# Designing a nanobody against HisH

The nanobody covers a patch of strands, loops and a short stretch of helix on HisH, a subunit of an archaeal imidazole glycerol phosphate synthase. The patch presents two tryptophans and a tyrosine among polar and aliphatic neighbours. All structures and outcomes here are computed, not measured.

Target sequence: MKTILVLDSGVGNLASISASLRRAGATPKTVSSTIDEDGFDGLVIPGVGSYSAAFRKVDEERNRIKKLVEQGTPVLGICLGLQLMFRGSEEGKPGEEGLCFFKGFVRRLPSSRLPHIGWNIVEVVRESRLLEGLEKGFYAYFIHSYAPLEYVDQEASGFTSYSGHKFPAVFEKDNVFGTQFHPEKSWQPGLRILSNFVNLCRR

Starting nanobody: QLQLVESGGGLVQAGGSMRLSCAASRNIIDYIMGWHRQAPGKQRELVAKILEDAPLYADSVKGRFTISRDNTKNTVYLQMNSLKVEDTAVYYCAAQDPETDAEYWGQGTQVTVSS

Predicted complex (target, then binder):
């Protein structure tokens, strides 16, 4: 049984991601800090709460999270958690720098209808450990107004379209993973993704 | 249990149009609704599917077919334009529950496109 830390920013509801991780065969452990944690197999940076609270939490945990990645610990960012893995975001304040695990920058979607809410197609465009077993066109649940519109193609494995604009929704590099959509709200495709992540968390 | 009943099939000349309807026995808002077809001697293939406002089409029908839904009537439609003889098949309405992967199928309606 694999233990997955879920980083708590102090706001938002983590019940859905915790329940989904349990269904995926893991033991979720919600923590406000990773500094004194041992005996875990992976880390989830969830997509709940406000941007400012999520940034502050990641900023406080920056050195430990970077060390975990260097040590090979799988890390999954969901929605806001993915966005914090880039250099920065238009939603952030000047001087707010992300984790820089993925190259690029987060920008507001070019649409008059925001946020992007609801089910949408994700098209798989390259081989992906996170997306193993999913059909090339699967549905996932989105809730966001910003996305990594500056990115490196080789790091993006799945794309979606909204308001006539195509953008990446799944990122993967080494042991770092991210989805713009919420796998914990995406039923069976989402459960498959979380199960794939849990299986990547080898001991 | 979700029941699905197709209607609107029949004979049509090549180049013509036809609209298929699929009536569901209950609310379909949370289902992936779709149309599949099976030509004689071939395997059943996806034609189109839709969840909320996000459709997906098979390459062979893109630009010619349009899937739509009316949640207030629990009905899914397939508008078929510029029909070709190779579109001749039994067309099935399908629903997939994304929560459970449960599938529900209609009995099918024949579409025959004559040259």
């Amino acid at each position: 049984m694999k233990t997955i830390l879920v980083l708590d920013s102090g706001v938002g509801n983590l019940a859905s991601i915790s329940a989904s991780l349990r269904r995926a065969g893991a033991t979720p452990k919600t923590v406000s800090s990773t500094i004194d944690e041992d005996g875990f197999d992976g880390l989830v940076i969830p997509g709940v709460g406000s941007y400012s609270a999520a940034f502050r939490k990641v900023d406080e945990e920056r050195n430990r999270i970077k060390k975990l990645v260097e040590q090979g610990t799988p890390v999954l960012g969901i929605c806001l958690g993915l966005q914090l893995m880039f250099r920065g975001s238009e939603e952030g304040k000047p001087g707010e720098e992300g984790l820089c695990f993925f190259k690029g920058f987060v920008r507001r979607l070019p649409s008059s209808r925001l946020p992007h809410i609801g089910w949408n197609i994700v098209e798989v465009v390259r081989e992906s450990r996170l997306l193993e077993g999913l059909e090339k066109g699967f549905y996932a649940y989105f809730i966001h107004s910003y996305a990594p519109l500056e990115y490196v193609d080789q790091e993006a494995s799945g794309f979606t379209s909204y308001s006539g604009h195509k953008f990446p929704a799944v990122f993967e590099k080494d042991n770092v993973f991210g989805t713009q959509f919420h796998p914990e709200k995406s039923w069976q495709p989402g459960l498959r993704i979380l199960s794939n992540f849990v299986n990547l968390c080898r001991r | 249990q979700l029941q699905l009943v197709e209607s609107g099939g029949g004979l049509v000349q090549a180049g013509g149009s036809m609209r298929l309807s699929c009536a569901a026995s209950r609310n379909i808002i949370d289902y992936i609704m779709g149309w599949h077809r099976q030509a004689p001697g071939k395997q059943r293939e996806l034609v189109a599917k839709i969840l909320e406002d996000a459709p997906l089409y098979a390459d062979s029908v893109k630009g010619r077919f349009t899937i739509s839904r009316d949640n207030t009537k629990n009905t899914v439609y397939l508008q078929m334009n510029s029909l070709k003889v190779e579109d001749t098949a039994v067309y099935y309405c399908a629903a997939q529950d994304p929560e459970t992967d449960a599938e529900y199928w209609g009995q099918g309606t024949q579409v025959t496109v004559s040259s």

Numbering runs sequentially along each chain, without an antibody scheme. Initially, the binder's CDR1 touches target Y139, CDR2 spans target W119, I121, E135, G137 and Y139, and CDR3 meets target W187 and Q188. Each round mutates the incumbent, the best design so far.

## Round 1: I32W+A54T

Is I32W+A54T predicted to improve on the starting design?

Prediction: No, it is a step backward. Binder I32 and A54 both rest against target Y139, and A54 also hydrogen-bonds to it through its backbone. The variant cannot be placed reliably. Larger side chains may crowd the tyrosine, but either mutation could be responsible, and both are dropped.

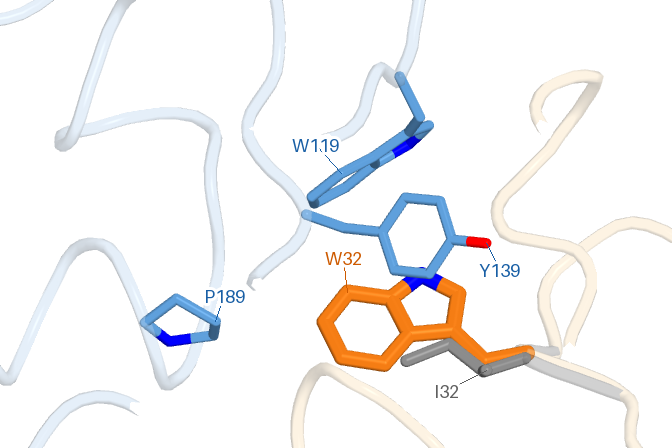
I32W laid onto the earlier pose near target W119, Y139 and P189, with the old side chain gray, the new one orange and target residues blue. Each close-up shows one of several predicted models, with close polar atoms joined by dashes; only those that persist from model to model count as bonds in the text.

## Round 2: P98M

Should I prioritize P98M when choosing binders to make?

Prediction: Yes, modelled binding rises. Binder P98 contacts target W187 and shares a backbone hydrogen bond with Q188. Methionine loses that bond here but reaches both W119 and W187, suggesting that a longer, flexible hydrophobic chain suits these rings. P98M is carried forward.

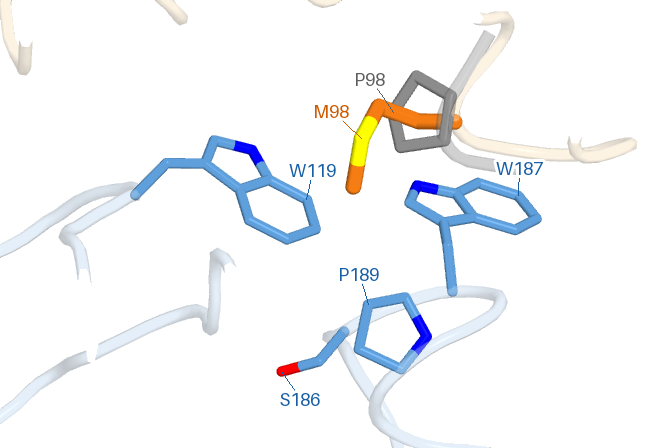
P98M beside target W119, W187 and P189.

## Round 3: D30T+L51F+E99R

Does D30T+L51F+E99R bind less well than the incumbent?

Prediction: No, it is expected to bind better. Binder T30 reaches target W187, whereas D30 had no stable contact. F51 keeps leucine's contacts with target W119 and Y139 and adds W187. R99, like the glutamate, touches target W187 and bonds to Q188 through its backbone.

Extra packing may outweigh binder E52's lost hydrogen bond to the target W119 backbone, though no mutation can be credited alone. All three are kept.

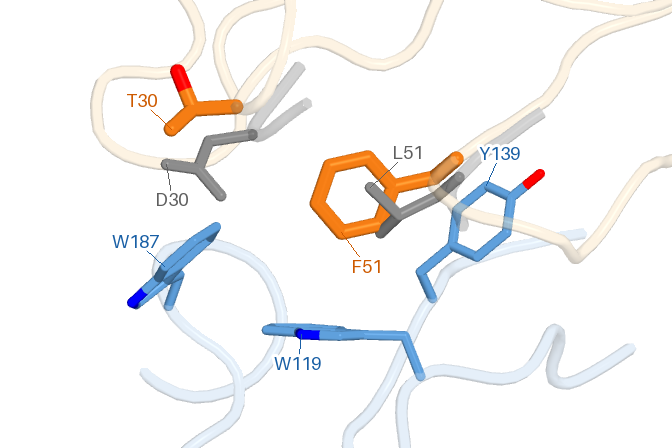
L51F and D30T with target W119, Y139 and W187.

## Round 4: P55V+M98Y

With P55V+M98Y, would the binder hold on more firmly?

Prediction: No, its computed hold is far weaker. In the incumbent, M98 lies against target W119, W187 and P189 and has regained the backbone bond to Q188, while binder P55 only grazes target Y139. The variant has no dependable pose and is discarded. Tyrosine may be too bulky, or losing proline may reshape CDR2.

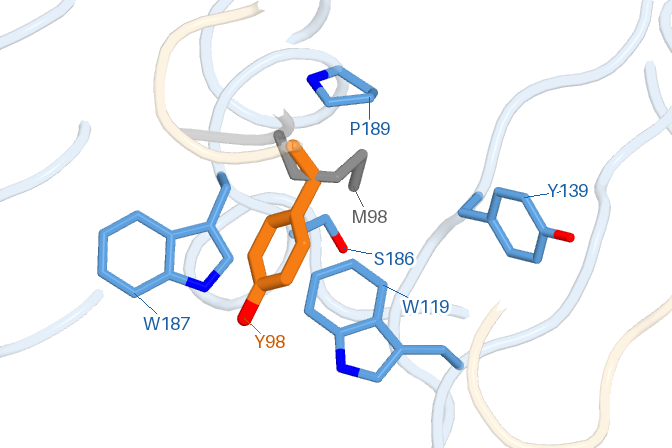
M98Y among target W119, Y139, W187 and P189.

## Round 5: E52L+Q96Y

Is E52L+Q96Y predicted to be an improvement?

Prediction: No, it is a setback. Binder position 52 still contacts target W119, and position 96 trades a glancing touch on target E135 for one on Q188. Binder L56 gains target E123, while binder T30 loses target W187. These shifts do not clearly explain the decline, and the incumbent stays.

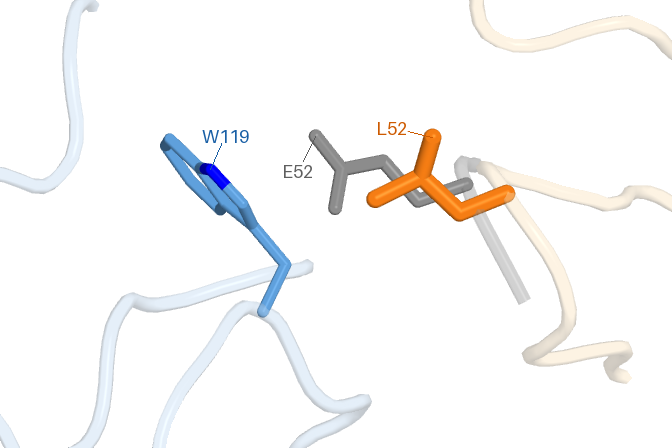
E52L next to target W119.

## Round 6: I32E+A54V+P55A

Does I32E+A54V+P55A deserve priority?

Prediction: No, predicted binding falls sharply. All three binder positions border target Y139, P55 only marginally, and the variant finds no trustworthy placement. Burying a carboxylate beside the ring could be costly, as could crowding from valine. None is kept.

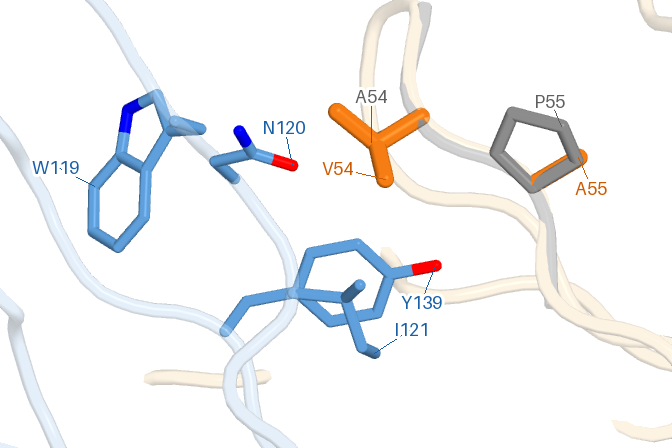
A54V and P55A laid onto the earlier pose near target W119, N120, I121 and Y139.

## Round 7: T30E

Does T30E bind less well than the incumbent?

Prediction: Yes, modelled binding is weaker. Both side chains contact target W187, so the contacts alone give no explanation. A longer, negatively charged residue may suit the indole's surroundings less well than threonine, which remains.

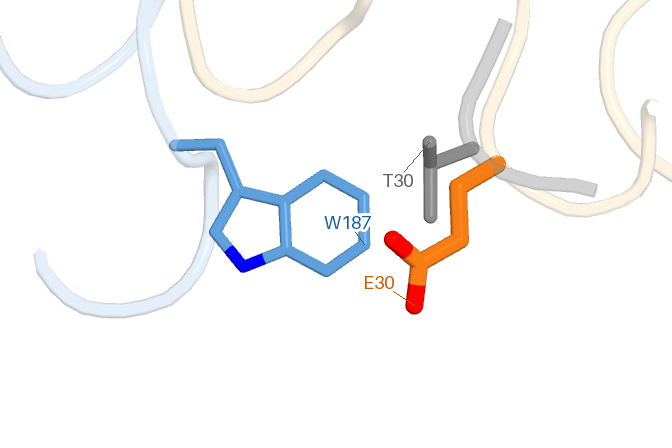
T30E beside target W187.

## Round 8: T30Y+F51L+Q96M

Would T30Y+F51L+Q96M give a firmer hold?

Prediction: No, a looser one is expected. Binder positions 30 and 51 both lose target W187, and binder A54 stops packing against target Y139. Position 96 still just brushes target E135. Binder E52 recovers its bond to the target W119 backbone, apparently too little to offset the lost packing. The incumbent stands.

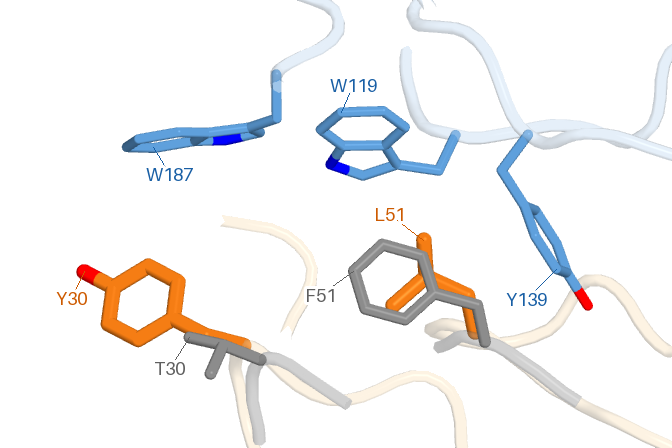
F51L and T30Y with target W119, Y139 and W187.

## Round 9: R99K+T100I

Is R99K+T100I predicted to surpass the incumbent?

Prediction: No, it fares worse. Binder K99 preserves arginine's contact with target W187 and its backbone bond to Q188, while position 100 skims Q188 either way. The unchanged contacts leave the loss unexplained. Both mutations are dropped.

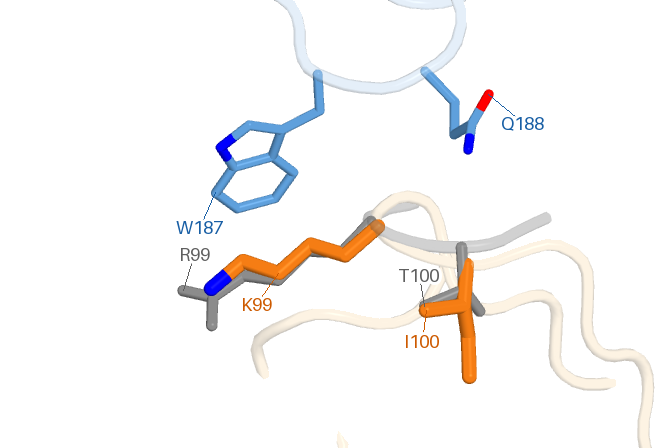
R99K and T100I near target W187 and Q188.

## Round 10: F51P+R99E

Should I prioritize F51P+R99E?

Prediction: No, computed binding drops steeply, and the variant cannot be positioned with confidence. Proline removes the binder ring that touches target W119, Y139 and W187, and may disturb the backbone bond to Y139. R99E reverses a charge beside target W187. Their effects cannot be separated, and neither is kept.

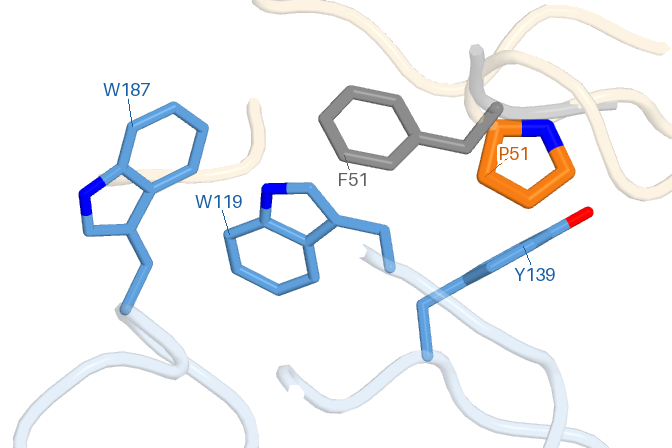
F51P laid onto the earlier pose among target W119, Y139 and W187.

## Round 11: K49Y+E52M

Does K49Y+E52M bind less well than the incumbent?

Prediction: Yes, predicted binding is far weaker, with no reliable pose. Binder K49 forms a salt bridge with target E135, bonds to the G137 backbone and lies against Y139. Tyrosine cannot replace that positive charge, a plausible cause, although binder E52 also changes beside target W119. The incumbent remains.

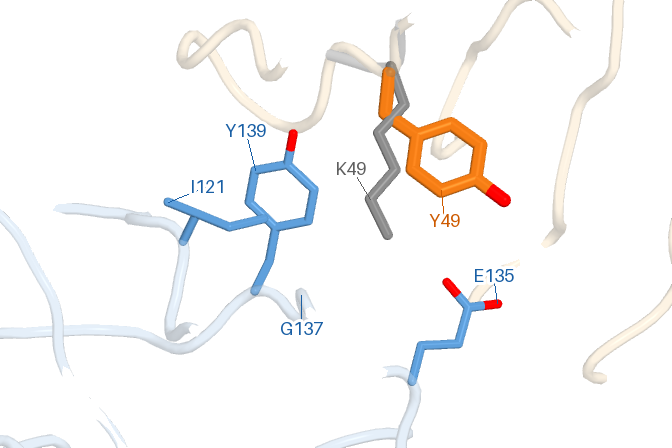
K49Y laid onto the earlier pose near target E135, G137 and Y139.

## Round 12: I32E+T100S

With I32E+T100S, would the binder grip more firmly?

Prediction: No, its modelled grip is much weaker and its placement uncertain. Binder T100 hardly meets target Q188, whereas binder I32 sits against target Y139. Suspicion therefore falls on the charge at 32, as in round 6, though I32E is not isolated. Both mutations are discarded.

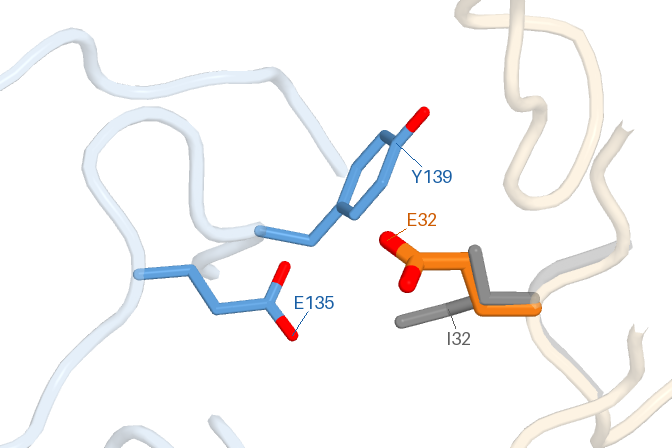
I32E laid onto the earlier pose beside target E135 and Y139.

## Round 13: F51W+E52P+D101S

Is F51W+E52P+D101S predicted to improve on the incumbent?

Prediction: No, it is a large step backward. Beforehand, binder F51 touches all three target aromatics, E52 meets target W119, and D101 meets target Q188. Afterward, no convincing pose emerges. Tryptophan may overfill the space at 51, but the other mutations could contribute. The variant is set aside.

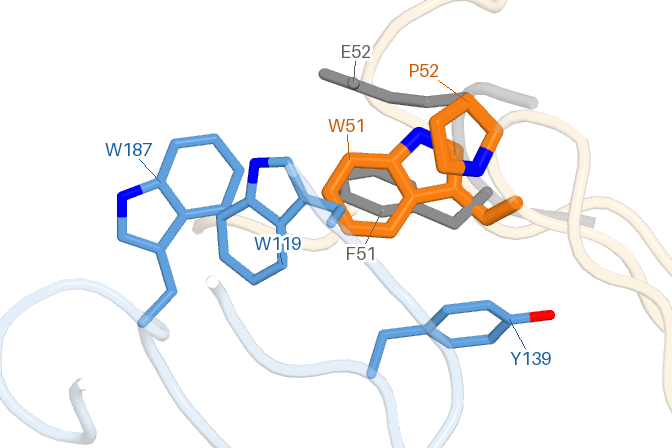
F51W and E52P with target W119, Y139 and W187.

## Round 14: I50L+P55A

Should I favor I50L+P55A when choosing what to make?

Prediction: No, expected binding falls. Both binder positions only graze target Y139, before and after. Binder A55 now brushes target I121, and A54 settles against it. Added contact does not explain a loss, so altered loop shape may be involved. Neither mutation is retained.

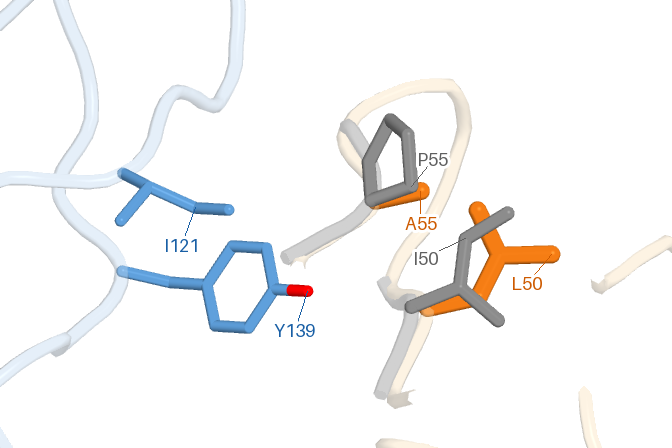
P55A and I50L near target I121 and Y139.

## Round 15: L56F

Does L56F bind less well than the incumbent?

Prediction: No, it is expected to bind about as well. Binder L56 touches target I121, and phenylalanine extends that to E123, K136 and G137. These more polar neighbours may offer a hydrophobic ring little reward. The incumbent stays.

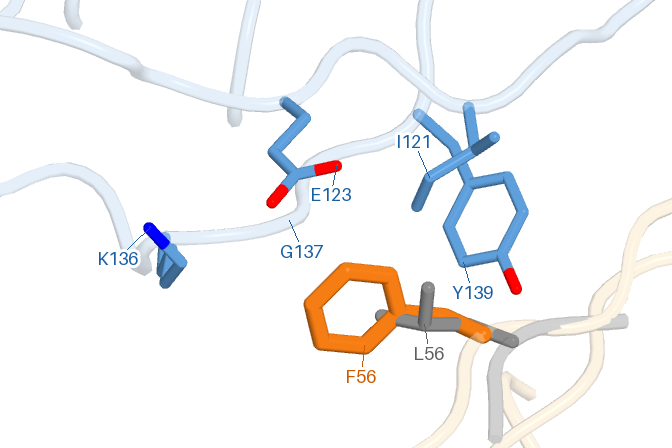
L56F beside target I121, E123, K136 and G137.

## Round 16: L56F+M98L

Would L56F+M98L hold the target more firmly?

Prediction: Yes, the computed hold is firmer. Binder F56 spreads out as before, and L98 keeps methionine's contacts with target W119, W187, P189 and the Q188 backbone. Binder T30 loses target W187, and binder D59 approaches the similarly charged target E123.

Since L56F alone is neutral, the gain points to M98L, at least alongside F56. Leucine may fill the same space with less flexibility to lose. Both are carried forward.

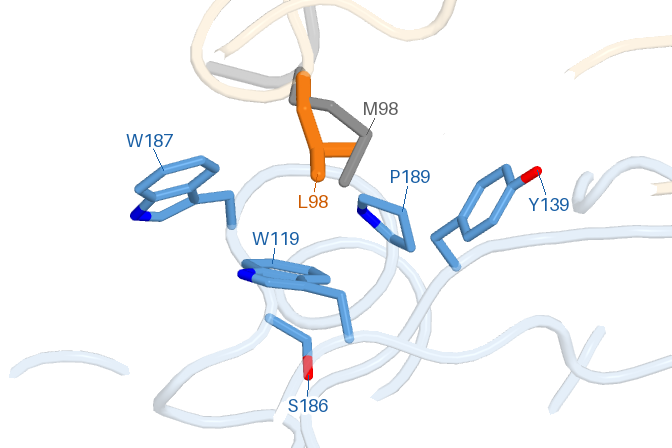
M98L among target W119, Y139, W187 and P189.

## Round 17: I32V+E52P

Is I32V+E52P predicted to be an improvement?

Prediction: Yes, it improves on the incumbent. Binder V32 retains the contact with target Y139, and P52 that with target W119. Binder A54 no longer packs against Y139, and binder D59 is no longer close to target E123. Reduced repulsion or a stiffer CDR2 might help, but neither mutation is isolated. Both are kept, showing that E52P, part of round 13's loss, can be accommodated.

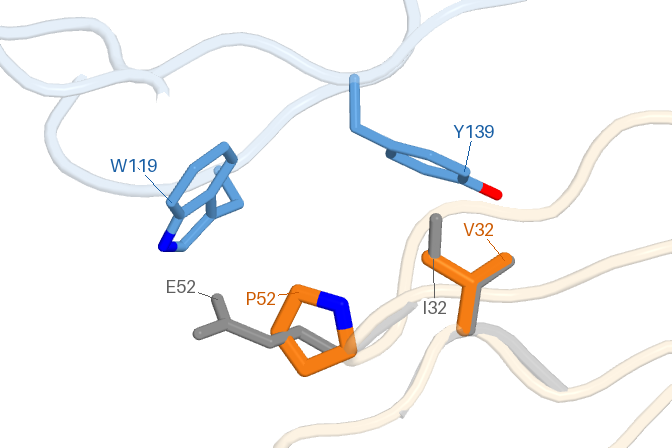
I32V and E52P with target W119 and Y139.

## The resulting design

The best design comes from round 17 and carries D30T+I32V+L51F+E52P+L56F+P98L+E99R. It is predicted to bind far better than the start, with a confidently modelled interface.

Final sequence: QLQLVESGGGLVQAGGSMRLSCAASRNIITYVMGWHRQAPGKQRELVAKIFPDAPFYADSVKGRFTISRDNTKNTVYLQMNSLKVEDTAVYYCAAQDLRTDAEYWGQGTQVTVSS

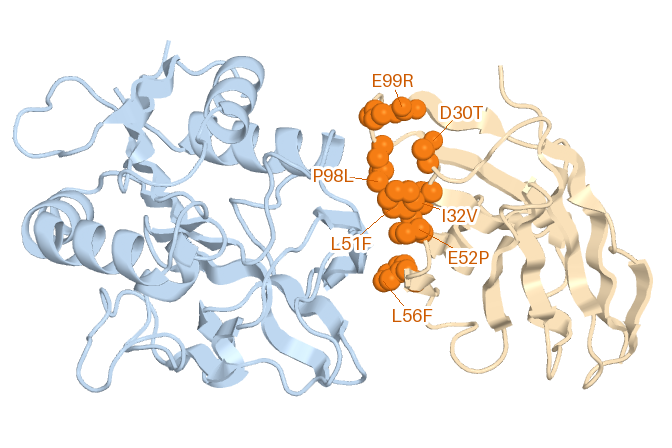
The final complex, with the target pale blue, the binder pale orange and side chains that differ from the start as orange spheres.

## What this target wants

The predictions favor well-sized hydrophobic side chains around target W119, Y139 and W187. At binder position 98, that means leucine or methionine between the tryptophans. At 51 it means phenylalanine, which ends up against target W119 and Y139, and at 32 valine or isoleucine. Binder P52 and F56 fit too, though their benefit appears only in combinations.

The favored designs also preserve polar anchors: binder K49 pairs with target E135 and bonds to G137, the backbones of binder 51 and 54 bond to target Y139, and those of 98 and 99 bond to target Q188. Binder R99 rests against target W187, and D101 against target Q188.

The predictions disfavor glutamate at binder position 30. With less certainty, because the mutations come in groups, they also disfavor charge or great bulk at 32, larger residues at 54, proline or tryptophan at 51, tyrosine at 98, and replacing K49 or P55. Touching more of the target does not by itself improve predicted binding.